# Recognizing a helix and strand of ATP synthase subunit delta

The surface covered by this nanobody joins a helix, a neighboring strand and their flanking loops, with lysines bordering hydrophobic side chains. It belongs to F0F1 ATP synthase subunit delta from Candidatus Borkfalkia, possibly a single domain of that protein.

Target sequence: MNTHGEETARVILARKPDADIVEKITAFTHSRGCTKVKYVIDPKIIGGIIIYIGDVIYDGSVRSRLENIKHSL

Starting nanobody: QVQLQESGGGLVQPGGSLRLSCAASGSDFIILYSGWYRQVPGKERELVATIKASGTTNFADSARGRFTISRGNAKNTVYLQMNNLKPEDTAVYYCWSYFYSGEYEVTWGQGTQVTVSS

Backbone model:
């Protein structure tokens, strides 16, 4: 049963990730049971990285965190 | 959708060699980076090696000088040549690829076990 986005994590970054960042996100999302990661490049976030895995949000950006709270029910 | 298949793991004596392969399959994708990381149960994951589409490589200190990473002619297969293997190289090895298929994605394989023991 898919209760926490078991297949896909969504990751929002301000810029394209380098290989080191990609590996770290891959290791983290793999440990959470994901089977793939999709990246969205959004220059408007205030630094950091936002990772969505199912209903859970891992947010290192203040602006993005506020937007996620407003859109999460 | 892109799938990755690792192969080439196994049991080897210290000082031996193994060649791991990571084959990507699917439709309409371009690989941007590929790499290998390894996991020993109970320890942090360790990046082993990366290769960019340009051919630029990078290695963890533990692998530098002993391992090489390369791409196949079709660029959809990545190889990790591991020489002078040591017991501390024992781990499950995972390949991953960062690719474009209409969007930017990463996927990884199921892993292949490497065991270095006499």

All structures and binding changes are computed, with outcomes reflecting a model's assessment of each interface rather than measurement. Numbering is sequential along each chain. Mutations are always in the binder, and each variant is compared with its parent, the best design so far.

## 1. E103W/Y104G

E103W/Y104G seems to diminish predicted affinity. In the parent's CDR3, E103 forms a salt bridge with target K38, while Y104 hydrogen-bonds to target K16 and pairs its backbone with target Y39. The mutations remove a charge and make that backbone more flexible, but the variant cannot be placed reliably, so its contacts are unknown.

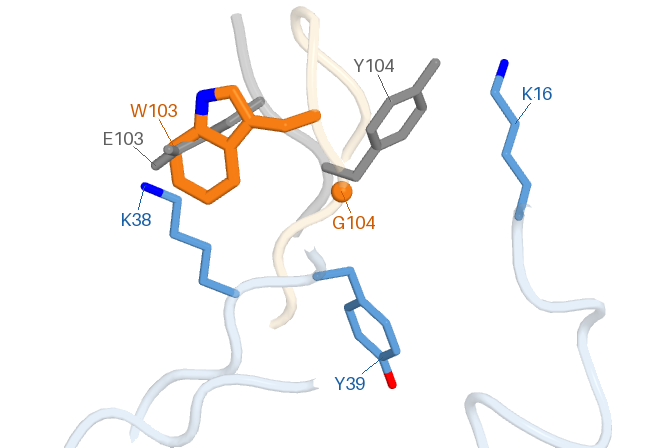
E103W/Y104G near target K16, K38 and Y39, with old side chains gray, new ones orange and target residues blue. Only one of the repeated predictions is pictured each time, with dashes for its possible hydrogen bonds; the text follows the consensus of the predictions, so the two can differ.

## 2. Y104E/V106F

With Y104E/V106F, predicted binding comes out far weaker than for the parent. V106 normally rests against target T26, V37 and Y39, pairing its backbone with V37. Phenylalanine may crowd this space, although the docking is uncertain and the ring at 104 is also gone.

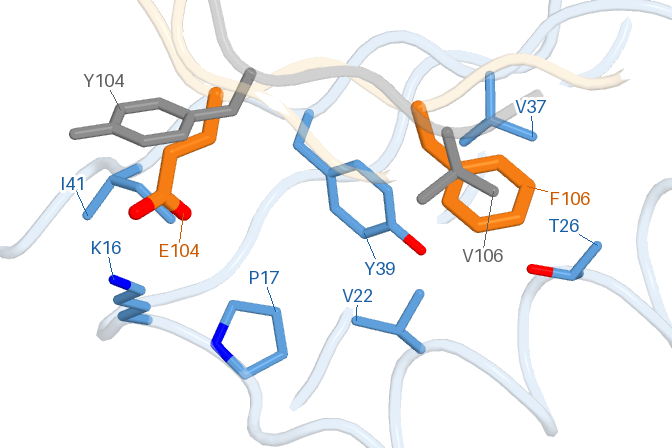
Y104E/V106F with target K16, T26, V37 and Y39.

## 3. Y98W/E103Y

Y98W/E103Y weakens modelled binding. The parent's Y98, in CDR3, lies against target P17, V22 and Y39, where tryptophan may be too bulky. E103Y also removes the charge facing target K38. No dependable structure emerges to separate these effects.

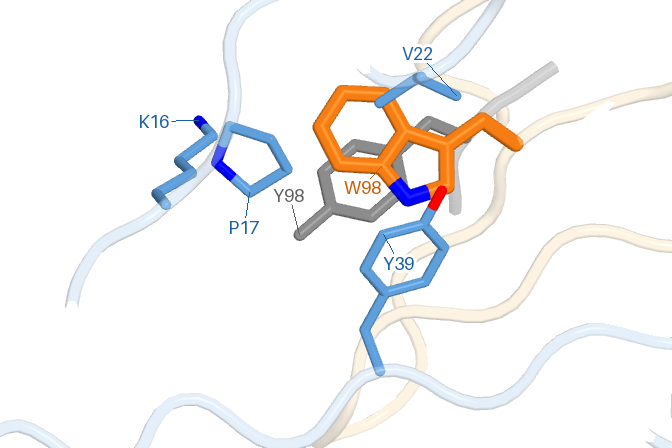
Y98W beside target P17, V22 and Y39.

## 4. W96F/Y104A

The predicted effect of W96F/Y104A is strongly detrimental. W96, in CDR3, spans target helix residues V22, E23 and T26. Shrinking both aromatic residues plausibly sacrifices buried surface on helix and strand together, though the variant's position is unresolved.

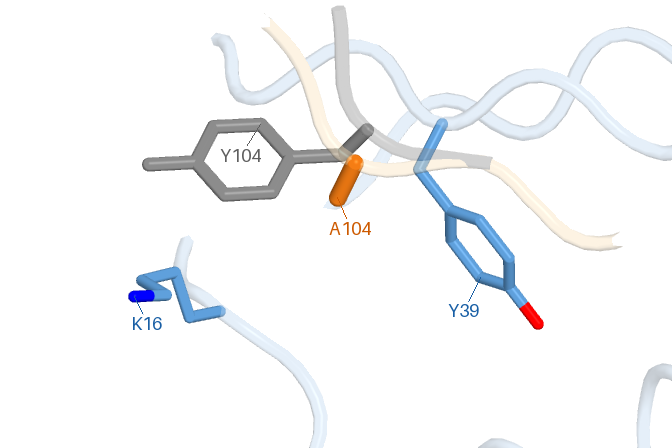
Y104A beside target K16 and Y39.

## 5. Y98I/T107I

Versus the parent, Y98I/T107I is predicted to be much the weaker binder. T107 only grazes target T35 and K36, whereas Y98 covers a hydrophobic patch. Isoleucine may cover it less well than a flat ring, but the model is too uncertain to show this.

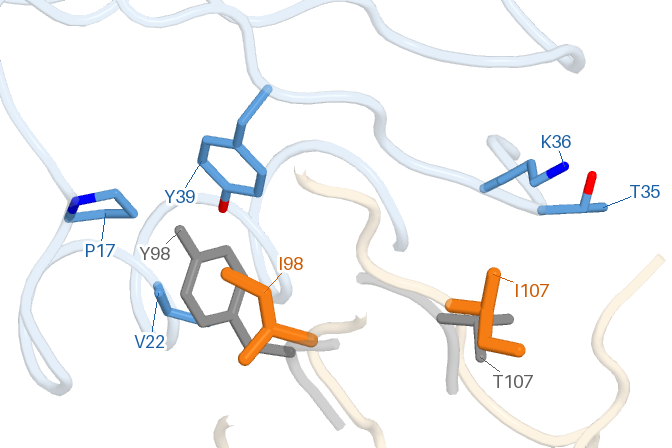
Y98I/T107I with target P17, V22, T35, K36 and Y39.

## 6. Y98R/Y104F

Y98R/Y104F seems to diminish predicted affinity sharply. Arginine brings charge to the hydrophobic patch near target K16, and phenylalanine lacks the hydroxyl that Y104 can offer that lysine. With no trustworthy arrangement of the complex, either could be responsible.

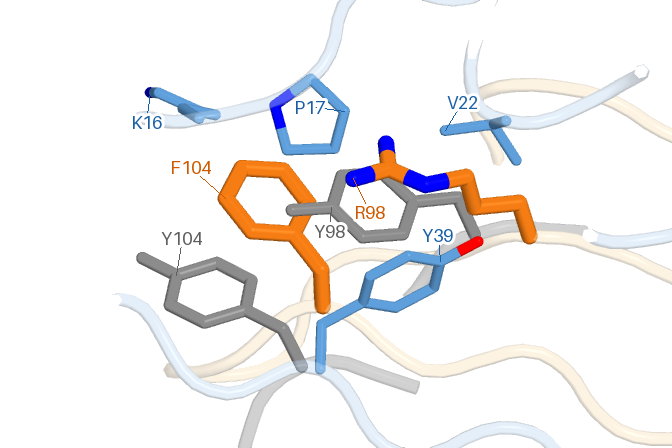
Y98R/Y104F with target K16, P17, V22 and Y39.

## 7. Y104S/T107P

With Y104S/T107P, computed binding comes out far weaker than for the parent. Serine gives up the ring beside target K16, and proline may distort the backbone next to V106, which pairs with target V37. The binding geometry remains undetermined.

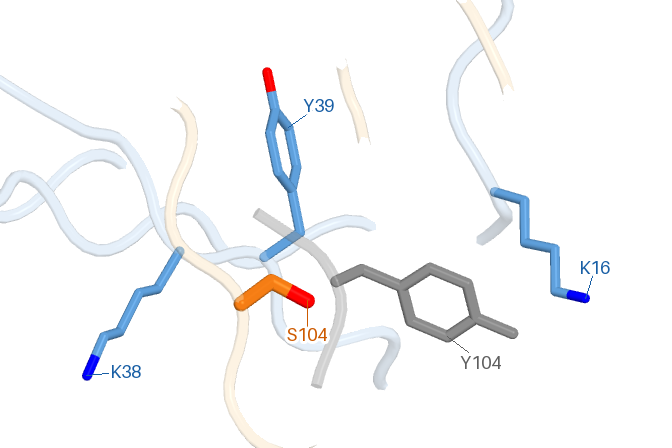
Y104S, with the variant laid onto the parent's pose, beside target K16, K38 and Y39.

## 8. W96V/Y98F

W96V/Y98F weakens predicted binding. Valine would cover much less of the target helix than W96, while phenylalanine retains the ring at 98. The larger change is the likelier cause, but no reliable placement supports that inference.

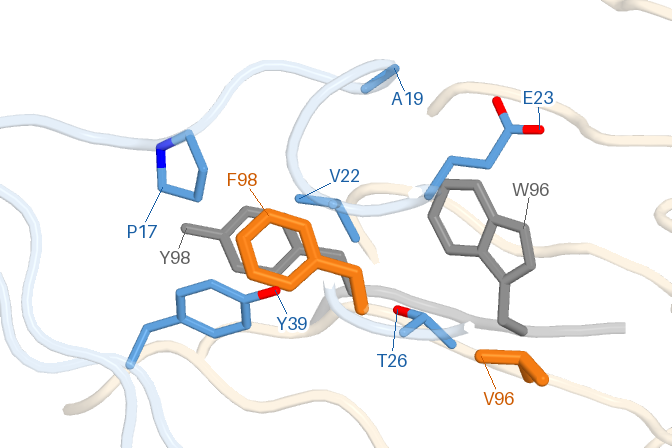
W96V/Y98F with target P17, V22, E23, T26 and Y39.

## 9. I30T/Y33L

The predicted effect of I30T/Y33L is favorable, and this variant becomes the parent. Both positions lie in CDR1, where neither residue at 30 holds a steady target contact. L33 keeps tyrosine's contacts with target A19 and V22, but loses those with D18 and the backbone of P17. A compact hydrophobic side chain may suit this end of the helix, though its contribution is not isolated.

Elsewhere, binder T50 replaces L47 against target E23, Y104 settles against target Y39, and W108 gains a hydrogen bond to target H30. W96 and Y98 lose contact with target V22 and P17, respectively.

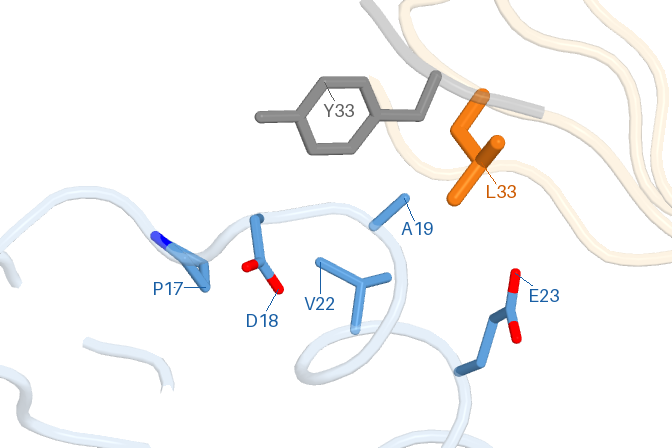
Y33L beside target P17, D18, A19 and V22.

## 10. L33M/Y104D

Versus the parent, L33M/Y104D is predicted to be the weaker binder. M33 still meets target A19 and V22. D104 retains its contact and backbone pairing with target Y39 but loses tyrosine's contacts with target K16 and I41, suggesting that backbone pairing cannot replace the ring's reach.

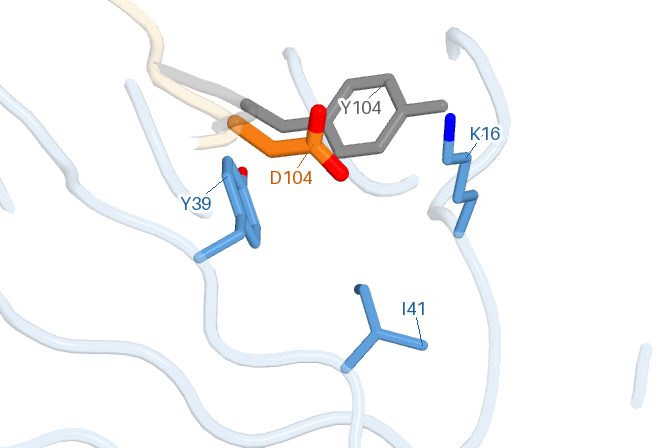
Y104D beside target K16, Y39 and I41.

## 11. L32E/F99Y

L32E/F99Y seems to enhance predicted affinity and is carried forward. Neither original residue engages the target steadily. Now E32, in CDR1, forms a salt bridge with target K16, while Y99, in CDR3, brushes target K36. Y104 also regains its hydrogen bond to K16, and E105 its salt bridge with K36. Better pairing of these lysines may explain the gain.

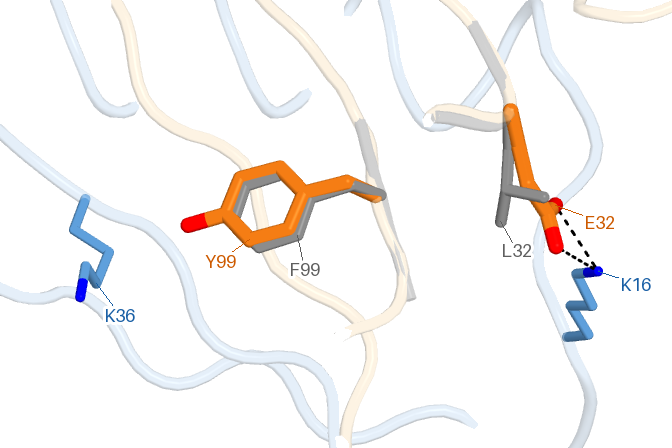
L32E/F99Y with target K16 and K36.

## 12. E32L/Y98F

With E32L/Y98F, predicted binding comes out about equal to that of the parent, which is retained. Target K16 loses both the salt bridge from position 32 and the hydrogen bond from Y104. F98 adds target P17 to the existing contacts with V22 and Y39, so a hydrophobic gain may offset a polar loss.

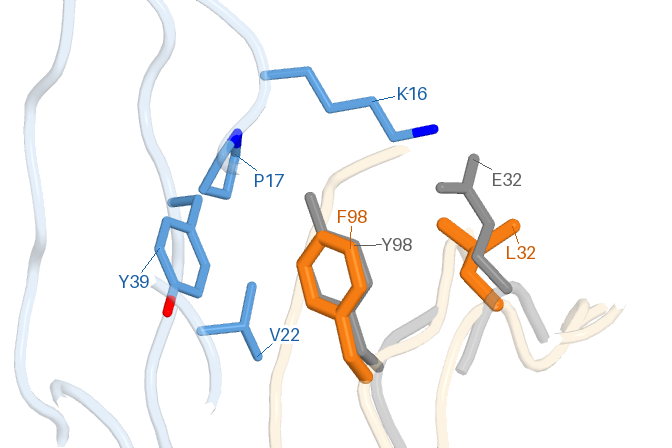
E32L/Y98F with target K16, P17, V22 and Y39.

## 13. L33D/Y104K

L33D/Y104K greatly weakens modelled binding. Aspartate puts charge where leucine meets target A19 and V22, and lysine replaces the ring beside the positively charged target K16. Both look chemically unfavorable, although the variant finds no well-defined position.

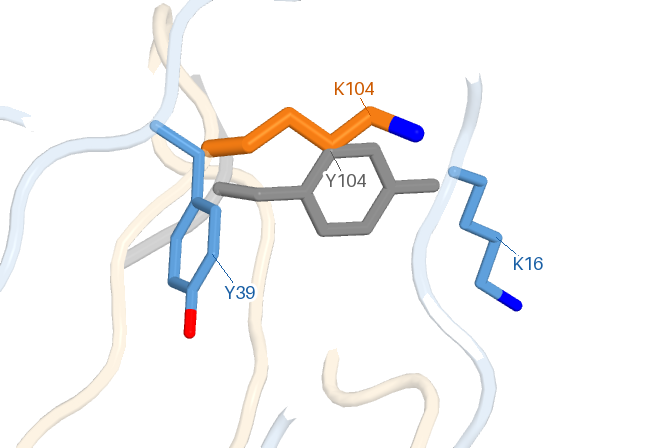
Y104K beside target K16 and Y39.

## 14. Y98F/E103G

The predicted effect of Y98F/E103G is favorable, making this the new parent. F98 again reaches target P17, this time with E32 present, and W96 regains target V22. G103 gives up the salt bridge with target K38, and Y104 loses its hydrogen bond to target K16. Closer hydrophobic contact may outweigh these losses, though glycine could also help the loop settle.

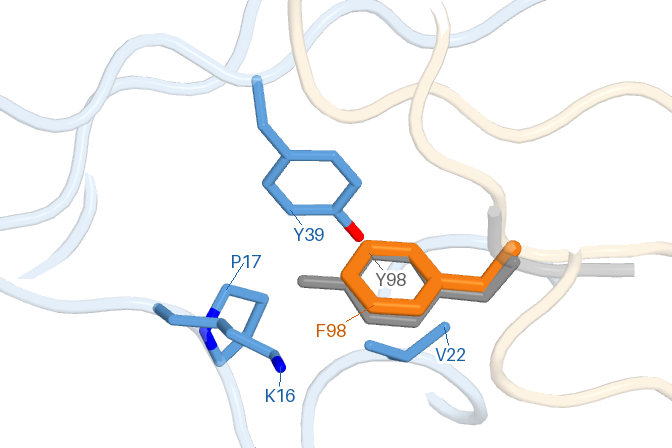
Y98F beside target K16, P17, V22 and Y39.

## 15. D28G/V106T

Versus the parent, D28G/V106T is predicted to be an equally good binder, and it is not carried forward. Position 28, in CDR1, has no steady contact before or after. Threonine, shaped like valine, preserves the contacts with target T26 and V37 and adds a hydrogen bond to target Y39. W96 loses target V22, perhaps cancelling any benefit.

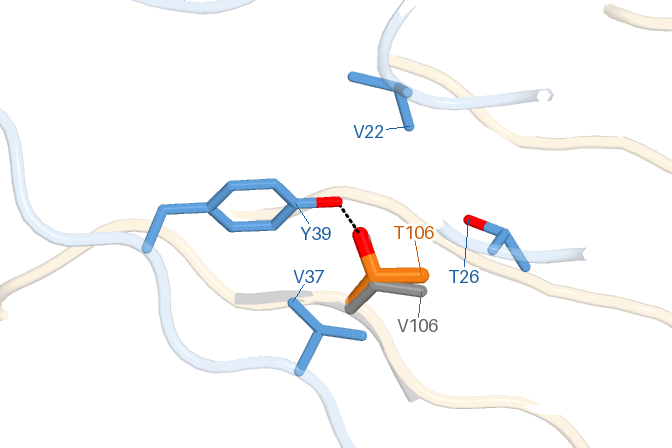
V106T with target V22, T26, V37 and Y39.

## 16. L33H/Y99T

L33H/Y99T seems to diminish predicted affinity. H33 still touches target A19 and V22, but its polar ring may suit them less than leucine. T99 loses the light contact with target K36, W96 loses target V22, and T107 loses a hydrogen bond to the backbone of target T35.

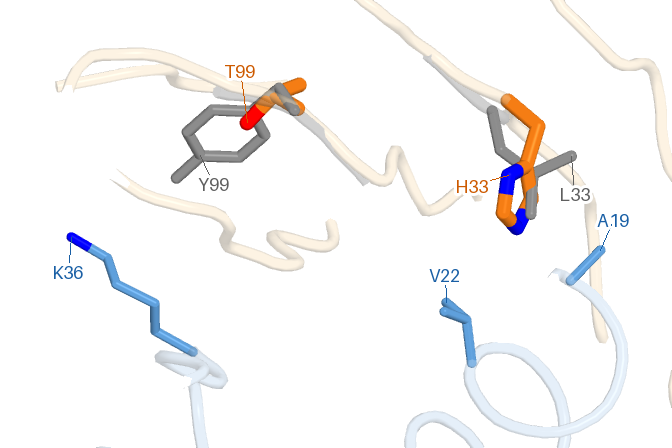
L33H/Y99T with target A19, V22 and K36.

## What the target wants from a binder

The best design is variant 14, carrying I30T/L32E/Y33L/Y98F/F99Y/E103G. Its predicted binding is far stronger than that of the starting nanobody, with moderate confidence in the interface.

Final sequence: QVQLQESGGGLVQPGGSLRLSCAASGSDFTIELSGWYRQVPGKERELVATIKASGTTNFADSARGRFTISRGNAKNTVYLQMNNLKPEDTAVYYCWSFYYSGGYEVTWGQGTQVTVSS

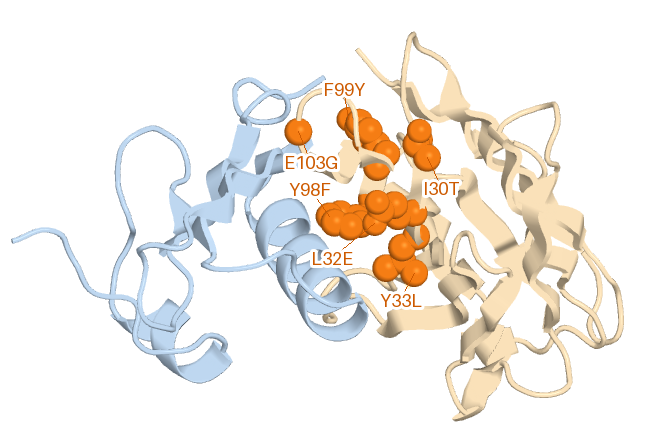
The final complex, with the target pale blue, the binder pale orange and side chains that differ from the start shown as orange spheres.

Because mutations come in pairs, preferences at single positions are inferences. The predictions favor hydrophobic coverage around target V22, with leucine at binder position 33, tryptophan at 96 and phenylalanine at 98. Along the target strand, they favor Y104 pairing with Y39 and a small branched residue, valine or threonine, at 106 pairing with V37. Framework W108, never varied, bridges helix and strand, while binder R45 and Y94 meet target H30.

At the margins, the best design pairs binder E32 and E105 with target K16 and K36. The salt bridge from position 103 to target K38 appears dispensable.

The predictions argue against charge at 33 or 98, a smaller residue at 96, bulk at 106 and proline at 107. Above all, they favor keeping Y104, since every variant that replaces it is predicted to bind more weakly.